Designing a minibinder against a bacterial NADH dehydrogenase

The surface that the binder covers on this bacterial NADH dehydrogenase is largely helical, with aromatic and aliphatic side chains set among charged ones. The binder is a 77-residue protein that lays two helices across it.

Target sequence: MDKVLNKILEEHRREKGNLILLLQRIQETYGFISRENVQWFSDRLDVPASRFFGVITFYPKFRMKPSGKNTLTVCCGAACHIKGAQQLLYASHEALGLAKGEDTTEDLKFTVEKATCIGACNIAPVVILNKQVHGAMDPEKVTKLLTGFAKEDEFIGY

Starting binder: SREEKEKELKFFIEELEVTEEQLGNAPFFAEELKKMYENGQISKKEFLIEKTKRRIELEREIAAQRILIAKLEKELQ

In silico complex, binder last:
């Protein structure tokens, strides 16, 4: 732990103190950015933890939790907004039982994320489940997709 | 049903609060992105694009959330 974190700290200093690059390095190393990591660097760099969290929460690539085994991506491009992407997001949260502000199920089976235009606007609204594109979606279809997939994953054990 | 609409309304009000908080952090991200540009780590073009890209995405999302919230509130009147 400390040997790896000290290496990242040395790289940060070579990069002239940029928090975006620091956070990228942490996430590349651990897969996510833990509160413990933020506090470790906050203490050693004399930068308030709130600065770290401000950058993390603004930039969607940064995660503070491990990603779920399966990822559902809801396309939120302009065409998808017109055709109901927000309602797909709601249905996905409800189908997975996600709490306020959470994007990942407690059992780490699913993460719901948003993406901007993926180039499939002619079949909007679009979701992507594990790299498979699903067009012309509605709340009922996304609910069935998620509940059906969860049952298969339980039996198969991916 | 009225109960489902109330649940949906609560969800989007909470989502709007989160999205507005994310947008409020734009100055912190822009400050760090500026450091990358000044250090030669990204081009001027990359800096200008990244400085505005996420902000515009969040503003669009807020607009969509507010339209949906207003519609649901009117239906529940």
């Amino acid at each position: 732990m400390d040997k790896v974190l000290n290496k990242i700290l040395e790289e940060h200093r070579r990069e002239k103190g940029n928090l975006i690059l620091l956070l990228q390095r942490i996430q590349e190393t651990y897969g996510f950015i833990s509160r413990e990591n933020v506090q470790w660097f906050s203490d050693r760099l004399d930068v308030p933890a709130s600065r770290f969290f401000g950058v993390i929460t603004f930039y969607p690539k940064f995660r503070m939790k491990p990603s779920g085994k399966n990822t559902l991506t809801v396309c939120c491009g302009a065409a998808c907004h017109i055709k109901g992407a927000q309602q797909l997001l709601y249905a996905s949260h409800e189908a997975l039982g996600l709490a306020k502000g959470e994007d990942t199920t407690e059992d780490l089976k699913f993460t719901v994320e948003k993406a901007t235009c993926i180039g499939a606007c002619n079949i909007a609204p679009v979701v992507i489940l594990n790299k498979q594109v699903h067009g012309a979606m509605d709340p009922e279809k996304v609910t069935k997709l998620l509940t059906g997939f969860a049952k298969e994953d339980e039996f198969i054990g991916y | 049903s009225r109960e489902e609409k109330e649940k949906e309304l609560k969800f989007f009000i909470e989502e709007l609060e989160v999205t507005e908080e994310q947008l409020g952090n734009a100055p912190f991200f822009a400050e760090e992105l500026k450091k990358m540009y000044e250090n030669g780590q990204i081009s001027k073009k990359e800096f200008l694009i990244e400085k505005t890209k996420r902000r515009i995405e969040l503003e669009r999302e807020i607009a969509a959330q507010r339209i949906l919230i207003a519609k649901l509130e009117k239906e529940l009147q």

The binder's first helix runs from the target's Tyr90 and Leu89, past Phe58, to Ile20 and Arg51, while its second meets the target's Phe58, Pro60 and Lys114. All structures and binding changes here come from computation, and none is measured. Each trial mutates the baseline, the best design so far.

Trial 1. Q22S and F29M change the binder's Gln22, which grazes the target's Thr57 and Phe58, and its Phe29, which rests against target Ile20, Phe58 and Tyr59. Predicted binding is weaker, and the baseline stands. Met29 trades Ile20 for target Val55, and the binder's Glu32 loses its hydrogen bonds to target Asn18 and Leu19. A flexible chain may fill this hydrophobic site less well than a ring, though Ser22 could also contribute.

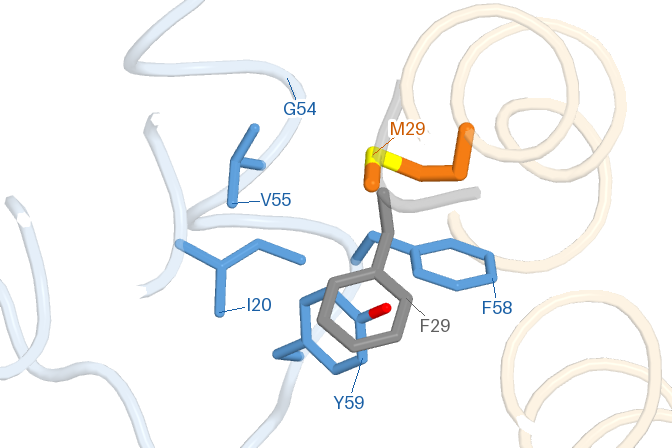
F29M beside target Ile20, Val55, Phe58 and Tyr59, with the old side chain gray, the new one orange and target residues blue. Each close-up shows one of several predicted models, with close polar atoms joined by dashes; a bond that most other predictions lack is treated as absent in the text.

Trial 2. F11M, E14W, E15V and E50Y come together. The binder's Phe11 lies against target Leu89, Tyr90 and His93, Glu14 touches target Lys100, Glu15 pairs with target Lys114, and Glu50 brushes target Tyr59. Predicted affinity falls sharply, and the mutations are dropped. No reliable pose emerges, so removing an aromatic contact and a salt bridge at once is only a plausible cause.

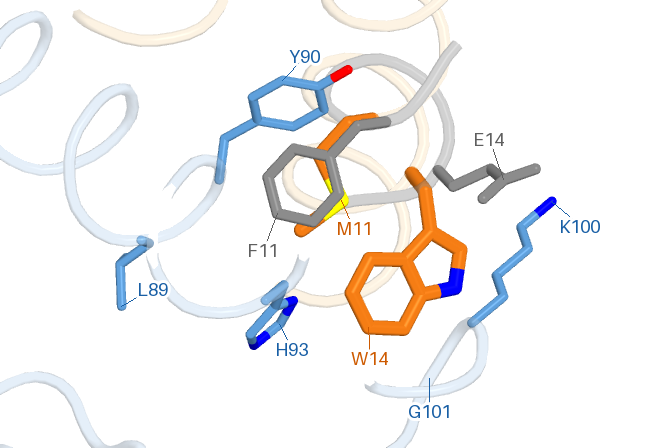
F11M and E14W with target Leu89, Tyr90, His93 and Lys100.

Trial 3. E4Y and E57H replace the binder's Glu4, at the edge of target Tyr90, and Glu57, against target Thr116. The pair is predicted to be neutral and is not kept. Tyr4 now leans on Tyr90 and His57 still meets Thr116, but the binder's Lys7 loses its salt bridge to target Glu94. Gain and loss may cancel.

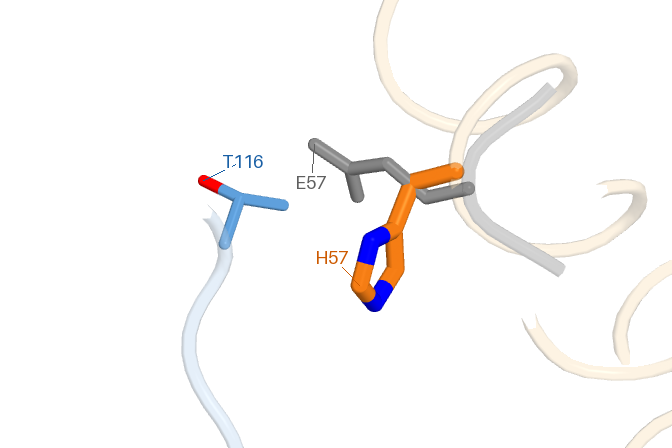
E57H next to target Thr116.

Trial 4. E4D shortens the same binder glutamate, and R54Q replaces the binder's Arg54, which touches target Phe58 and Pro60 and hydrogen-bonds to the Phe58 backbone. Predicted binding is essentially unchanged, as is the baseline. Gln54 reproduces these contacts, suggesting that reach and a hydrogen-bond donor matter more here than charge.

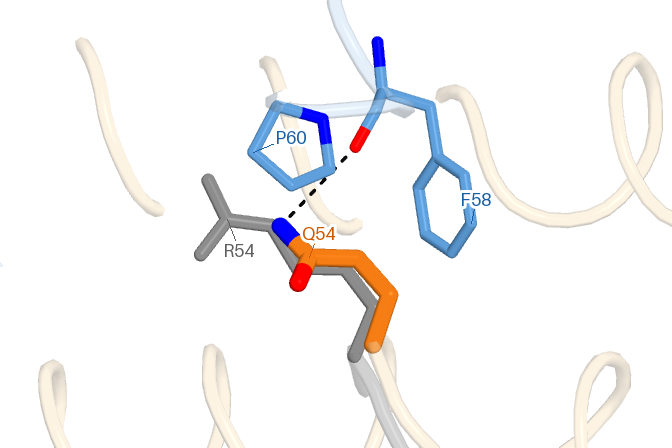
R54Q with target Phe58 and Pro60.

Trial 5. Q22M and E57N alter the binder's Gln22, near target Thr57 and Phe58, and Glu57, on target Thr116. The pair is expected to hurt greatly and is discarded. The variant has no dependable pose, and the modest original contacts do not explain so large an effect.

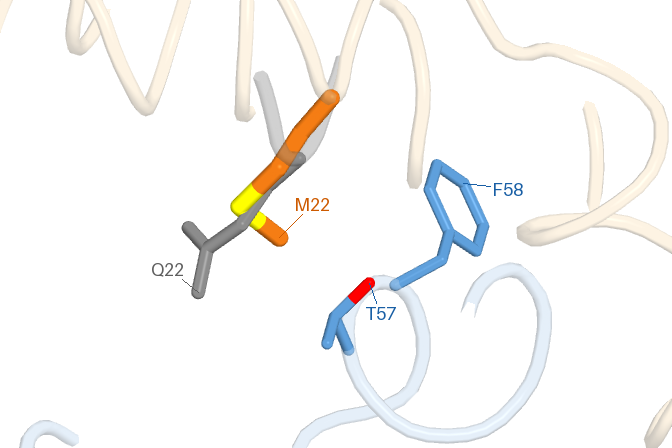
Q22M near target Thr57 and Phe58, with the variant laid onto the earlier design's pose.

Trial 6. The mutations are E8Y, K35Q, R60K and K71Q. The binder's Glu8 lies on target Tyr90, its Lys35 sits near the like-charged target Arg51, and its Arg60 and Lys71 make no lasting target contact. Predicted affinity rises, and all four enter the baseline. Tyr8 sets a ring against Tyr90, while Gln35 only skims target Gly17 and Asn18. Aromatic packing and relief of charge repulsion may both help, but neither is isolated.

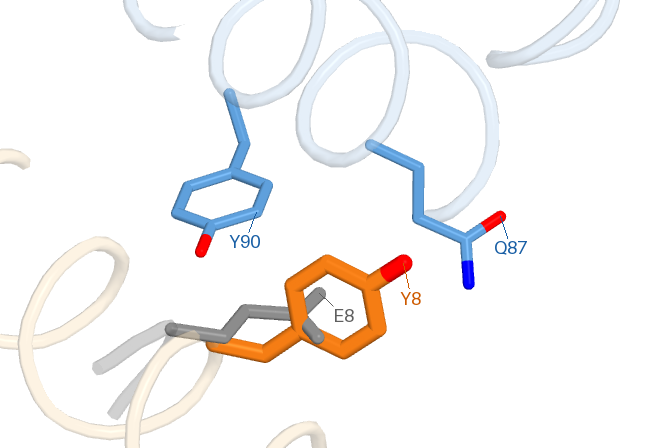
E8Y with target Gln87 and Tyr90.

Trial 7. F12W enlarges the binder's Phe12, which contacts target Gln86, and E57Q neutralizes Glu57, by now only grazing target Thr116. The pair is predicted to stabilize the complex and is carried forward. Trp12 spans target Gln86 and Leu89, and the binder's Tyr8 now nestles against target Gln87 and hydrogen-bonds to its backbone. The broader indole probably fills this patch better, although Gln57 may share the credit.

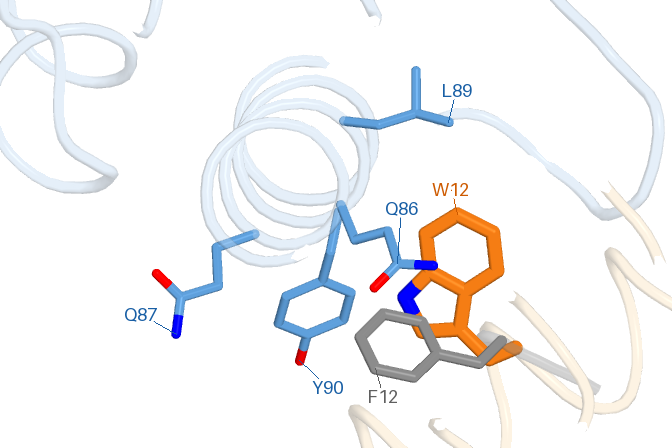
F12W among target Gln86, Gln87, Leu89 and Tyr90.

Trial 8. A26I, M36I, A64R and L68M are applied. The binder's Ala26 touches target Phe58, Met36 covers target Asn18, Ile20 and Leu21, Ala64 meets target Ile82, and Leu68 meets target Gln86. Predicted binding is much weaker, so the baseline stays. Ile26 loses Phe58, Ile36 retains only Ile20, and Arg64 lies against target His81 instead. Extra bulk where the alanines fitted may displace the binder, and isoleucine lacks methionine's reach.

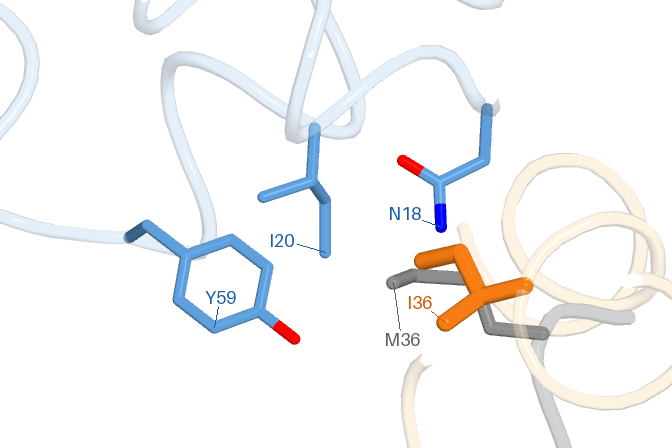
M36I near target Asn18, Ile20 and Tyr59, with the old binder laid onto the new pose.

Trial 9. K5L changes the binder's Lys5, which has no stable target contact, and Y8K replaces the tyrosine that engages target Gln87 and Tyr90. The pair is predicted to be strongly deleterious and is set aside. Lys8 still touches Tyr90 but gives up Gln87, and the binder's Phe11 leaves target Leu89. Since Leu5 also stays clear of the target, losing the tyrosine is the likelier cause.

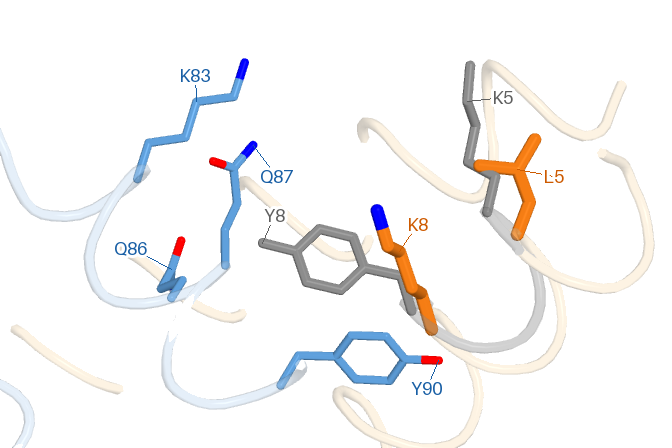
Y8K and K5L, with target Lys83, Gln86, Gln87 and Tyr90.

Trial 10. Y8E returns binder position 8, the contact with target Gln87 and Tyr90, to glutamate, while E15R reverses the charge of Glu15, now just brushing target His93. Predicted affinity drops steeply, and neither is kept. No trustworthy pose is found. The starting binder docks with Glu8, so Arg15 may add to the damage, perhaps by repelling target Lys114.

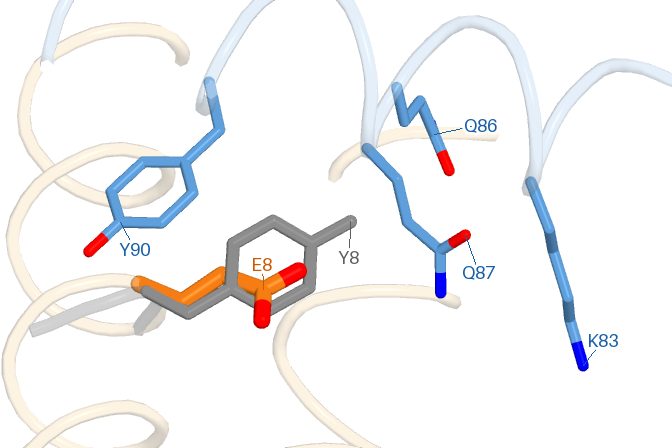
Y8E near target Gln86, Gln87 and Tyr90, with the variant laid onto the earlier design's pose.

Trial 11. E4D, Y8R, F29Y and R55D are combined. The binder's Glu4 now hydrogen-bonds to target Tyr90, Tyr8 holds target Gln87 and Tyr90, Phe29 sits on target Ile20, Phe58 and Tyr59, and Arg55 grazes target Phe58. The set is predicted to destabilize the complex severely and is dropped. Asp4 loses the hydrogen bond and Arg8 loses Gln87, whereas Tyr29 keeps the same neighbors. This again hints that Tyr8 matters, though burying a hydroxyl at position 29 could also be costly.

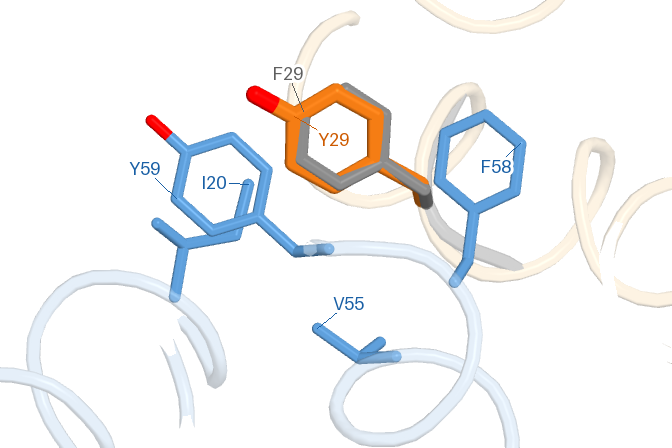
F29Y with target Ile20, Val55, Phe58 and Tyr59.

Trial 12. V18K, F29M, E32F and R54N change the binder's Val18, close to target Gly101, Phe29 in its hydrophobic site, Glu32, and Arg54 at target Phe58 and Pro60. Glu32 hydrogen-bonds to target Asn18 and Leu19 and forms a salt bridge with target Arg51. The combination is expected to hurt badly, and the baseline holds. Phe32 merely rests on target Leu19 and Val55, Met29 again leaves target Ile20, and Asn54 loses Pro60 and the backbone hydrogen bond to Phe58. Nonpolar contact apparently cannot make up for these losses.

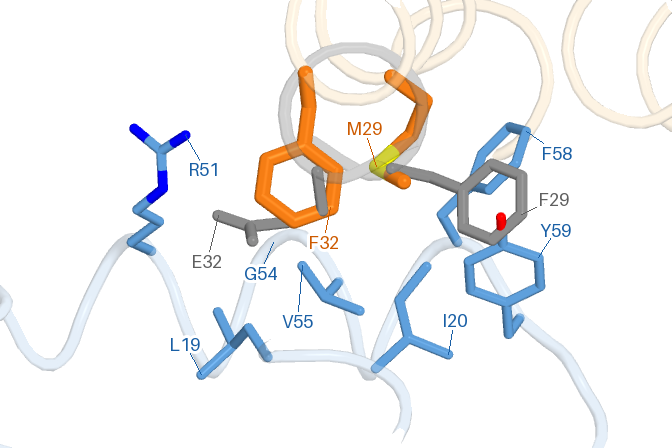
E32F and F29M among target Leu19, Ile20, Arg51, Val55 and Phe58.

Trial 13. E32D shortens the binder glutamate that links target Asn18, Leu19 and Arg51, and R55M replaces the binder's Arg55, at the fringe of target Phe58. Predicted binding is far weaker, and both are rejected. Asp32 keeps the salt bridge but not the hydrogen bonds, while Met55 remains peripheral. Position 32 seems to need glutamate's length as well as its charge, though an effect of Met55 is not excluded.

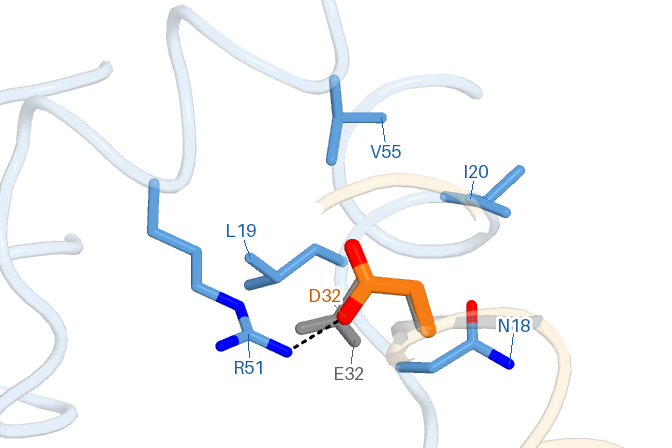
E32D with target Asn18, Leu19, Ile20 and Arg51.

Trial 14. E17L removes the binder's Glu17, paired with target Lys100, and F29L replaces the ring against target Ile20, Phe58 and Tyr59. Predicted affinity falls a long way, leaving the baseline in place. Leu17 has no steady target contact. Leu29 keeps its neighbors, but the binder's Glu32 loses its bond to target Asn18 and its Met36 leaves target Leu21. The missing salt bridge and the smaller side chain may both contribute.

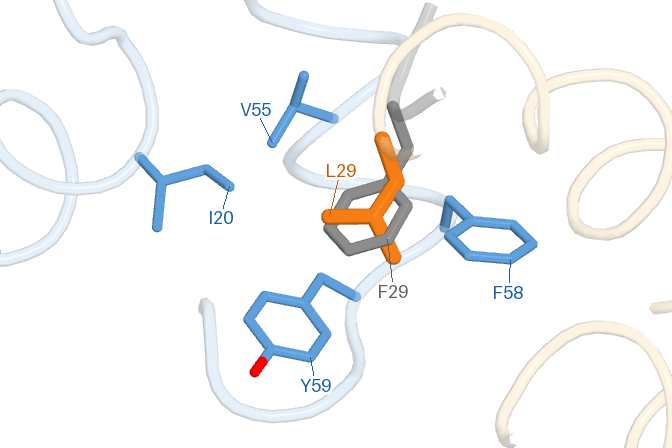
F29L beside target Ile20, Val55, Phe58 and Tyr59.

Trial 15. G24A and A30L alter the binder's Gly24 and Ala30, neither in regular contact with the target. The pair is predicted to be beneficial and joins the baseline. The new residues also stay off the target, but the binder's Phe28 gains target Val55, and its Gln22 and Asn25 settle against target Thr57, with Asn25 giving up its hydrogen bond there. The effect is probably indirect: alanine favors helix more than glycine does, and leucine may improve packing within the binder.

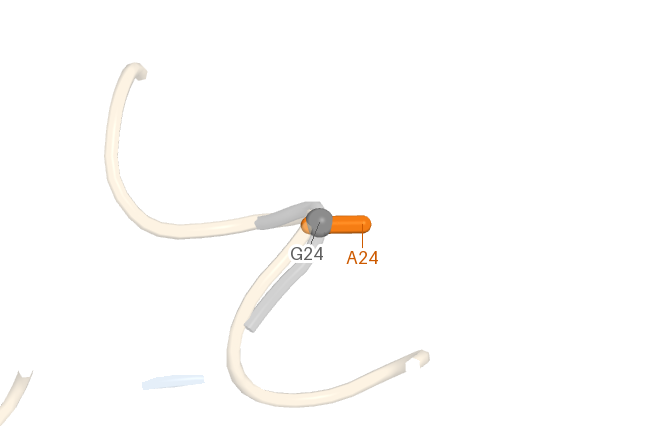
G24A, with no target residue close enough to be drawn.

Trial 16. E61K and L68H replace the binder's Glu61, salt-bridged to target Lys114, and Leu68, against target Gln86. The pair is expected to hurt and is not adopted. His68 adds a hydrogen bond to Gln86, but Lys61 puts a positive charge beside Lys114. Turning attraction into repulsion probably outweighs the new bond.

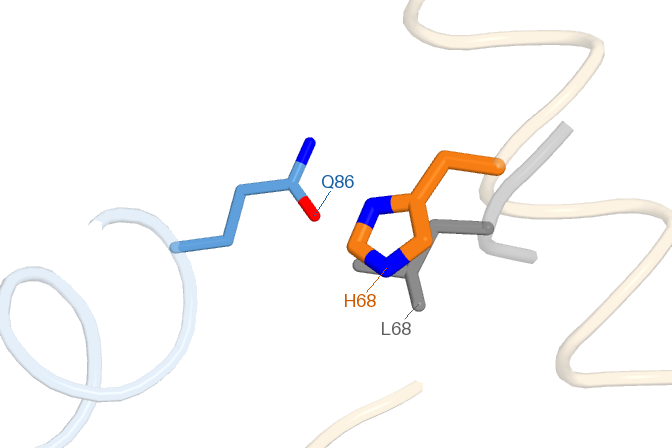
L68H next to target Gln86.

Trial 17. The mutations are F29M, L33W, N39K and E61D. The binder's Phe29 contacts target Ile20, Phe58 and Tyr59, Leu33 skims target Ile20, Asn39 skims target Lys16, and Glu61 pairs with target Lys114. Predicted binding is much weaker, and the baseline is retained. Trp33 gains Phe58 and a hydrogen bond to Tyr59, but Met29 leaves Ile20, Asp61 loses the salt bridge, and the binder's Gln22 and Asn25 part from target Thr57. The bulky indole may shift the helix, and aspartate seems too short to reach Lys114.

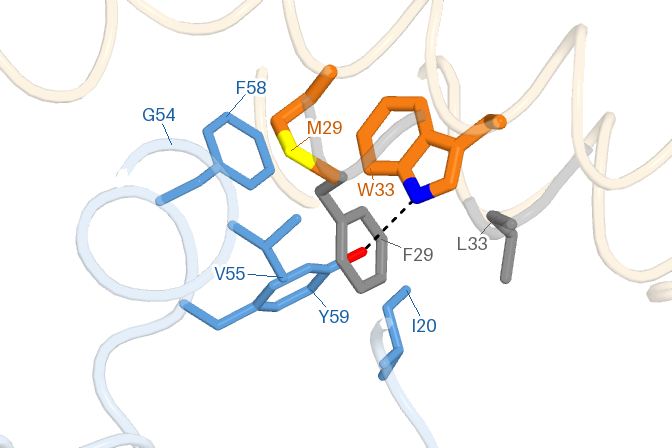
F29M and L33W with target Ile20, Val55, Phe58 and Tyr59.

The best design overall comes from trial 15 and carries E8Y, F12W, G24A, A30L, K35Q, E57Q, R60K and K71Q. Its modelled interface is confident, and its predicted binding is far stronger than that of the starting binder.

Final binder: SREEKEKYLKFWIEELEVTEEQLANAPFFLEELKQMYENGQISKKEFLIEKTKRRIQLEKEIAAQRILIAQLEKELQ

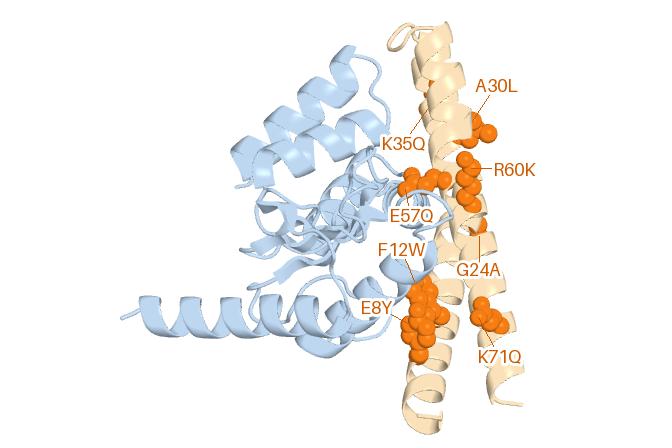
The final complex, with the target pale blue, the binder pale orange and side chains that differ from the start as orange spheres.

Because mutations are always tested in groups, the preferences of single positions are inferences. The predictions favor aromatic binder residues on two patches: Tyr8, Phe11 and Trp12 on the target surface from Gln86 to His93, and Phe29 on target Ile20, Phe58 and Tyr59. Around the second patch they favor a small residue at binder position 26, the long Met36, and a long hydrogen-bond donor, arginine or glutamine, at 54. Glutamates at binder positions 17, 32 and 61 suit target Lys100, Arg51 and Lys114, respectively, and helix-forming residues suit 24 and 30. The predictions disfavor charged replacements for the binder's Tyr8, substitutes for its Phe29, aspartate at 32 or 61, and positive charges facing the target's Arg51 or Lys114.